The target is methylated-DNA--protein-cysteine methyltransferase from Halomonadaceae.

Target sequence: MAFTRFSSPIGEILLCSDAAGLERLVLAAEQTPDPAEVVRDDEALGEARDQLLGYLAGRRRHFSLNLAPGGSDFQRQVWSALLRIPYGETRTYGQLARQLGREGAARAIGAASGANPLPLLIPCHRLVAADGMGGYSGGIELKRRLLVLEGSLGRE

Starting minibinder sequence: SEDEEFLRSLSPSQRKAFENLAPIYRGLSPEGRREFRLWFRQNVGLFKDPELLLKEAEEAKEEIERRAR

In silico complex, binder last:
Amino acid sequence: MAFTRFSSPIGEILLCSDAAGLERLVLAAEQTPDPAEVVRDDEALGEARDQLLGYLAGRRRHFSLNLAPGGSDFQRQVWSALLRIPYGETRTYGQLARQLGREGAARAIGAASGANPLPLLIPCHRLVAADGMGGYSGGIELKRRLLVLEGSLGRE
Amino acid sequence: SEDEEFLRSLSPSQRKAFENLAPIYRGLSPEGRREFRLWFRQNVGLFKDPELLLKEAEEAKEEIERRAR
Repeated sequence: MAFTRFSSPIGEILLCSDAAGLERLVLAAEQTPDPAEVVRDDEALGEARDQLLGYLAGRRRHFSLNLAPGGSDFQRQVWSALLRIPYGETRTYGQLARQLGREGAARAIGAASGANPLPLLIPCHRLVAADGMGGYSGGIELKRRLLVLEGSLGRE
Repeated sequence: SEDEEFLRSLSPSQRKAFENLAPIYRGLSPEGRREFRLWFRQNVGLFKDPELLLKEAEEAKEEIERRAR
């Protein structure tokens, strides 16, 4: 397993991959992975870093990267549904529940969304509450910034 | 070609998974194929069961064609 760590407009980002693709992205990273388990490889992860930086700069709307997050079948279904939310749009938890044929599962969908191991790349920030933004693993202020960047929320 | 370049970017296991989707892929327009390659990169790691991946790929094809109308 490989990692890189780099500075961005939203703080330090830690990015990890395995042979199948990107598996984990940590926002506001403060620690380095255990070197017995992961090896630093800035070159192997350079394309992913460049795409993330391009997105945060407003120069890129789509990622062309292999994703390989671990998770349950239900979590993966939720993450795949999040990937279908277009840049600049949002969906409510209830809307996503209906899309998945799991009406009444909004809480479970929120939990799966919060467990997203690849924020930004799997756009959980595009999932919102019916009466507001809802939560976000990187904090509500960052979620607001991402929605403003994408044009789905007005500038303050 | 774009197909050869894409396939070289995949691991052996990913390439094998893509081969199972080849009939779906070949039925798409050149534009649809570019969209499908993007979809595949994002989803092959999410769906390890080949039958589930195939079902999702059929849905992706339909969505791509719907957008093109």

All structures and outcomes here reflect how a prediction model sees the interface, and none comes from an experiment.

The first trial makes the replacement Q42→Y in helix 3 of the binder, where the glutamine rests against target L67 and L83. Predicted binding is weaker, and the starting design remains the template. The variant cannot be placed reliably on the target, perhaps because a rigid aromatic ring fits poorly where a slimmer, flexible side chain lay.

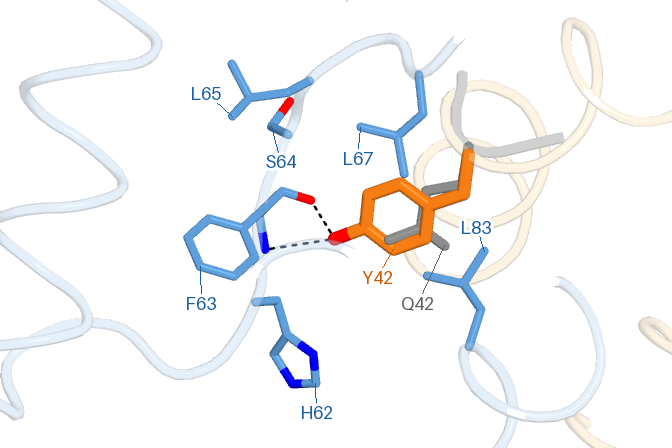
Q42→Y near target L67 and L83, with the old side chain in gray, the new one in orange and target residues in blue. The close-ups each come from a single predicted structure, whose polar contacts are dashed; the text goes by what most predictions agree on, which may be fewer bonds.

The second trial combines G45→D/L46→I/E63→Y. Binder G45 grazes target L67, A68 and P69, L46 lies against target P69, W79 and S80, and E63 meets target R84. The combination is computed to be strongly unfavorable, and its binding position is uncertain. A charge beside nonpolar residues, a reshaped hydrophobic side chain or the loss of an acid near arginine could each contribute.

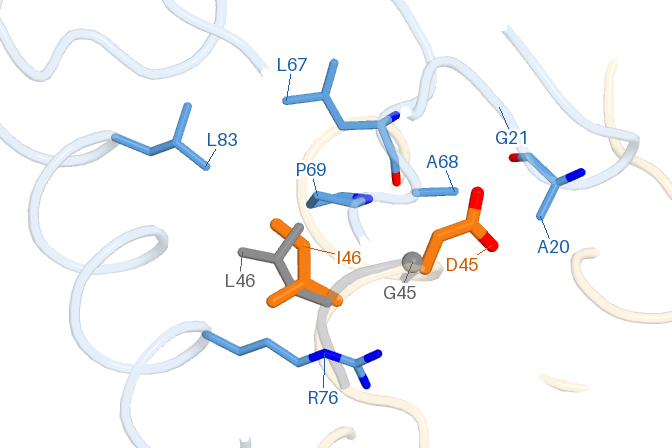
G45→D and L46→I, overlaid on the template's pose, with target L67, A68, P69 and L83.

Next comes R41→S/E56→M/E63→D. Binder R41 lies along target S64 and N66, hydrogen bonds to N66 and pairs its backbone with that of L67. In binder helix 4, E56 forms a salt bridge with target R84, which E63 also touches. Predicted binding weakens, and no dependable arrangement emerges. Serine lacks arginine's reach and methionine cannot form a salt bridge, so either may be responsible.

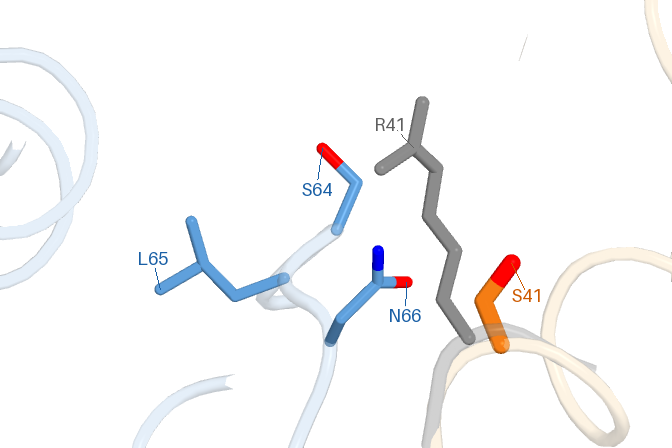
R41→S beside target S64, L65 and N66.

The fourth trial tests G45→A alone, at the helix 3 glycine that skims target L67, A68 and P69. Predicted binding is much stronger, and this variant becomes the template. The alanine settles against target A68. Elsewhere, the backbone of binder S9 gains a hydrogen bond to target N66, while binder L46 and K48 reach target R76. The methyl group probably fills a small gap, and alanine's greater preference for helices may steady the segment.

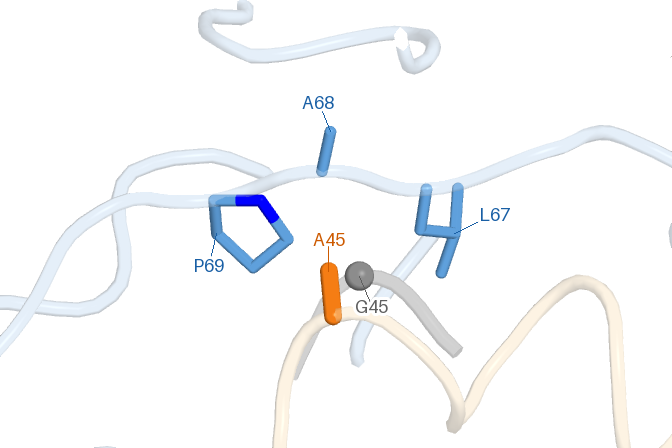
G45→A with target L67, A68 and P69.

In L10→I/R41→N/E59→Q, binder R41, now lying along target L65 and N66, changes together with L10 and E59, which only brush target N66 and R84, respectively. The result is computed to be highly unfavorable, with no clear docking position. Shortening the well-connected arginine is a plausible cause, although its effect is not isolated.

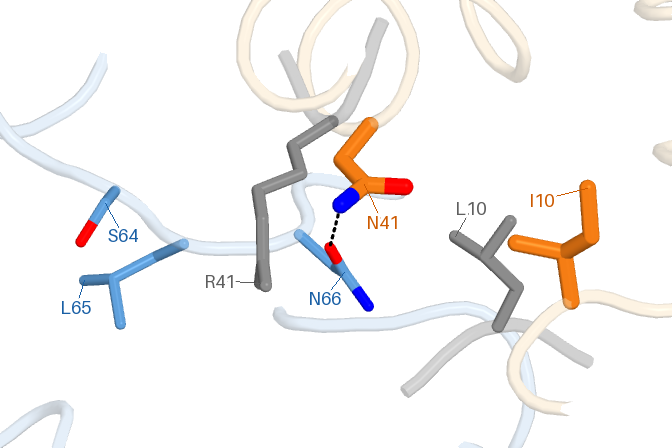
R41→N and L10→I near target S64, L65 and N66.

The sixth trial, Q14→R, replaces a helix 2 glutamine that touches target A20 and hydrogen bonds to its backbone. Predicted binding is weaker. The arginine keeps that bond, adds one to the backbone of target L67 and leans on N66, but binder S9 loses its bond to N66. The longer side chain may disturb its neighbor's hold on this loop, so added contacts need not mean a better interface.

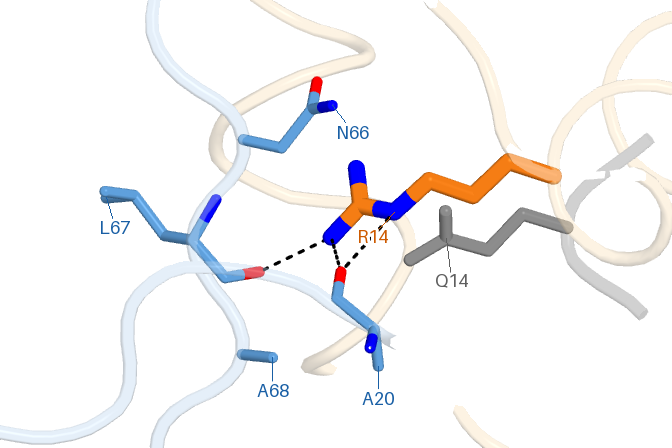
Q14→R among target A20, N66, L67 and A68.

The same replacement returns in S11→T/Q14→R/A22→L. Besides Q14 at target A20, this involves binder S11, in faint contact with target A19, and A22, which has no stable partner. Predicted binding is essentially unchanged, and the template is retained. Binder T11 and R14 both rest on target A20, with R14 bonding to the A20 and L67 backbones, while L22 still lacks a partner. Binder R41 gains target S64, and L46 loses target P69. The S9 bond survives this time, which may explain why arginine is tolerated here.

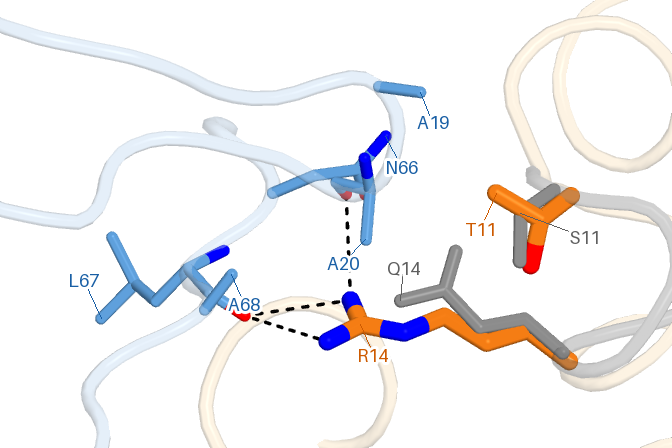
Q14→R and S11→T with target A19, A20, N66 and L67.

The eighth trial is R41→M/L46→I/K48→E. Binder R41 holds the target loop from L65 to L67, L46 sits among target P69, R76, W79 and S80, and K48 adjoins target R76. Binding is predicted to be far weaker, and the model finds no convincing complex. Methionine lacks arginine's hydrogen-bonding group, and isoleucine branches closer to the backbone than leucine, but the penalty cannot be divided among the replacements.

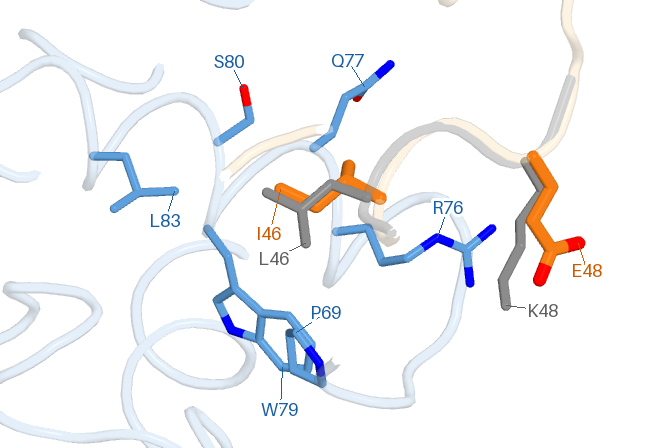
L46→I and K48→E, overlaid on the template's pose, with target P69, R76, W79 and S80.

N43→D alters the helix 3 asparagine that hydrogen bonds to target S80. This replacement is computed to be very unfavorable, leaving the binder without a well-defined position. Since the two side chains are almost the same shape, the likely cause is chemical: aspartate cannot donate a hydrogen bond as the amide can, and its charge is costly to shield from water.

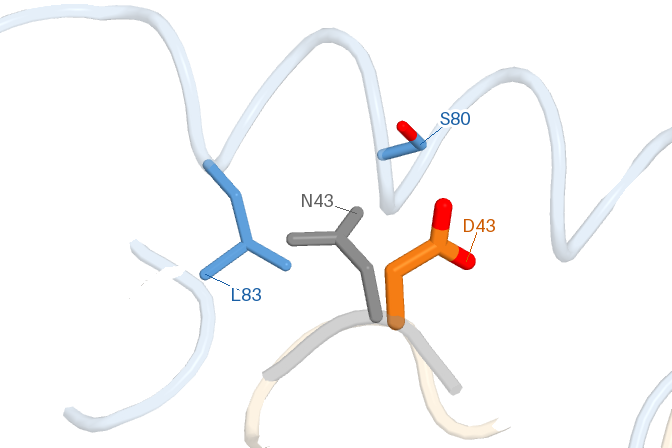
N43→D, overlaid on the template's pose, beside target S80 and L83.

The tenth trial introduces R41→P/F47→R/E59→W. Binder R41 pairs with the backbone of target L67, F47 covers target S80, and E59 lies at the fringe of target R84. Predicted binding is much weaker, with no trustworthy placement. Proline has no backbone amide hydrogen and tends to distort helices, which could upset the pairing, though the other replacements may also matter.

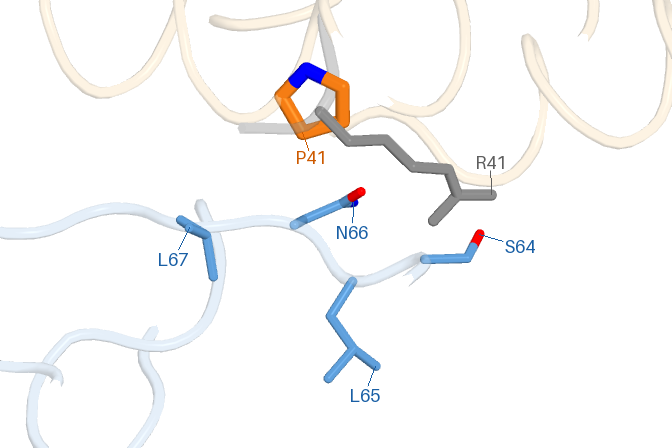
R41→P, overlaid on the template's pose, with target S64 to L67.

L46→E changes only the binder leucine that nestles among target P69, R76, W79 and S80 and bonds to R76 through its backbone. The computed effect is strongly unfavorable, and the binding arrangement becomes uncertain. Despite the nearby arginine, this site seems to need a nonpolar side chain, presumably because proline and tryptophan offer a carboxylate little compensation for lost water.

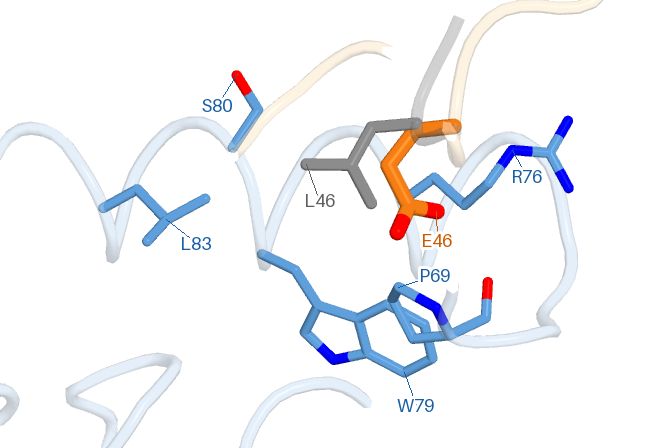
L46→E, overlaid on the template's pose, among target P69, R76, W79 and S80.

The twelfth trial, Q14→K/R41→Y/E59→P, replaces the binder residues bonded to target A20 and N66, along with the glutamate at the edge of target R84. Predicted binding weakens sharply, and no reliable complex forms in the model. Tyrosine may be unable to mimic arginine along the target loop, and proline may kink binder helix 4.

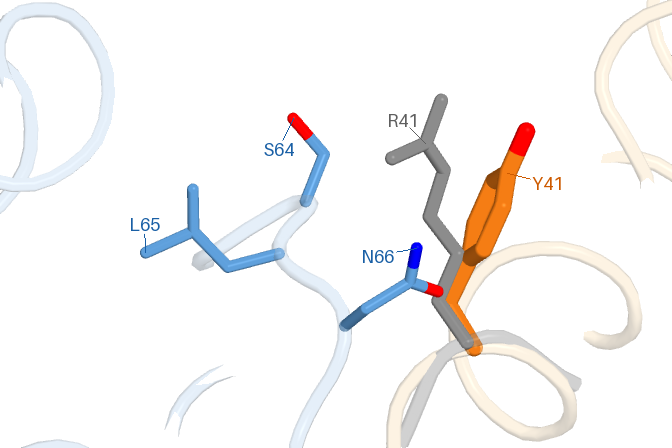
R41→Y next to target S64, L65 and N66.

In S9→N/S11→V/E56→Q, binder S9 bonds to target N66 through its backbone, while S11 and E56 have only glancing contact with target A19 and R84, respectively. The computed effect is about neutral, so the template stands. Binder N9 keeps the backbone bond, V11 lies against target A19 and A20, and Q56 remains marginal. The tolerance probably reflects how little the template's contacts depend on these side chains.

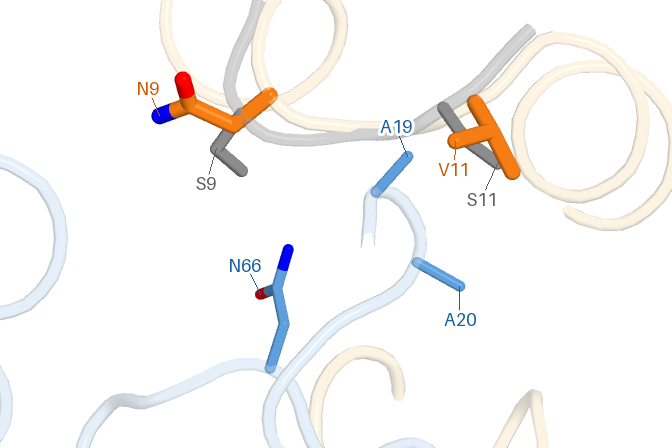
S11→V and S9→N with target A19, A20 and N66.

The fourteenth trial joins S11→T/L38→R/E63→D. Binder S11 grazes target A19, L38 rests on target S64, and E63 has no lasting contact in this template. Predicted binding is stronger, and all three replacements pass into the new template. Binder T11 meets target A20, R38 extends to target H62 and F63, and D63 forms a salt bridge with target R84. Binder S9 also adds a hydrogen bond to target N66, and R41 regains target S64. Arginine's reach and a better-placed acid may both help, but no replacement can be credited separately.

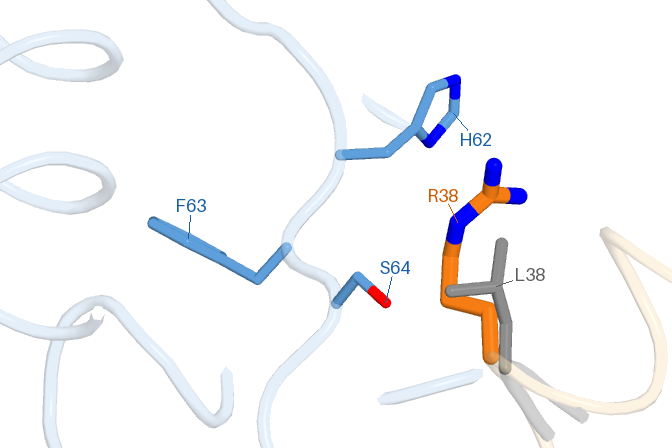
L38→R with target H62, F63 and S64.

Q14→R/R26→E/E59→K follows. Binder Q14 bonds to the backbone of target A20, R26 has no regular target partner, and E59 now forms a salt bridge with target R84. The set is computed to be highly unfavorable, and its position on the target is unresolved. Reversing the charge opposite R84 is a likely contributor.

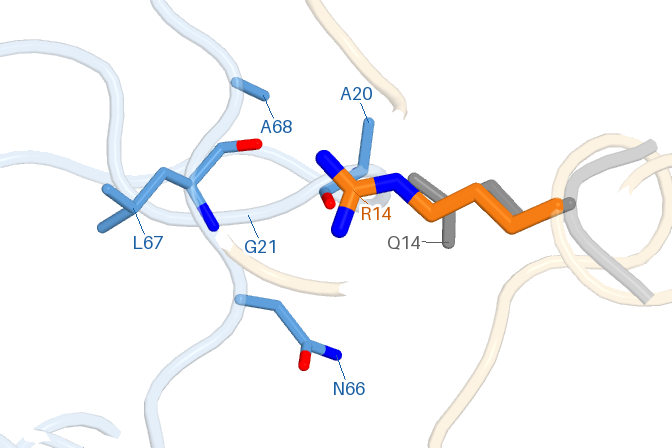
Q14→R, overlaid on the template's pose, near target A20, N66 and L67.

The sixteenth trial makes E59→K by itself, at the binder glutamate paired with target R84. Predicted binding is far weaker. The salt bridge disappears and the lysine makes only fleeting contact with R84, consistent with repulsion between like charges. This replacement alone could therefore account for much of the preceding result.

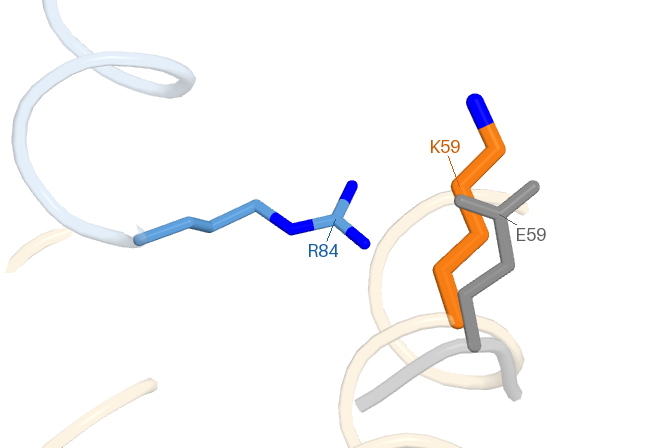
E59→K opposite target R84.

The best design overall is the template from the fourteenth trial, carrying S11→T/L38→R/G45→A/E63→D. Its interface is modelled with confidence, and its predicted binding is much stronger than that of the starting design.

Final sequence: SEDEEFLRSLTPSQRKAFENLAPIYRGLSPEGRREFRRWFRQNVALFKDPELLLKEAEEAKEDIERRAR

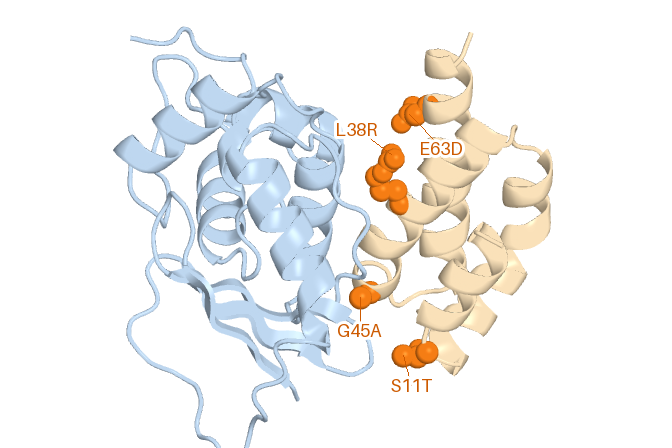
The final complex, with the target in pale blue, the binder in pale orange and side chains that differ from the start as orange spheres.

The predictions favor a binder whose helix 3 spans the target's H62 to P69 loop and its R76 to R84 helix. Single replacements give the clearest guidance: alanine over glycine at binder position 45 against target A68, hydrophobic leucine over glutamate at 46 beside target P69 and W79, a neutral amide over an acid at 43 for target S80, and glutamine over tyrosine at 42 near target L67 and L83. Target R84 favors acidic partners, supplied by binder E59 and D63, and lysine at 59 is best avoided.

Binder R41 appears worth keeping for its hold on target S64 to L67, although it is only ever replaced in combination. Support for T11, R38 and D63 is likewise joint. At the margins, binder positions 9 and 11 seem tolerant, while glutamine at 14 serves target A20 at least as well as arginine. Overall, the predictions reward a close fit and complementary charge, and they disfavor added bulk at 42 and acids at 43 or 46.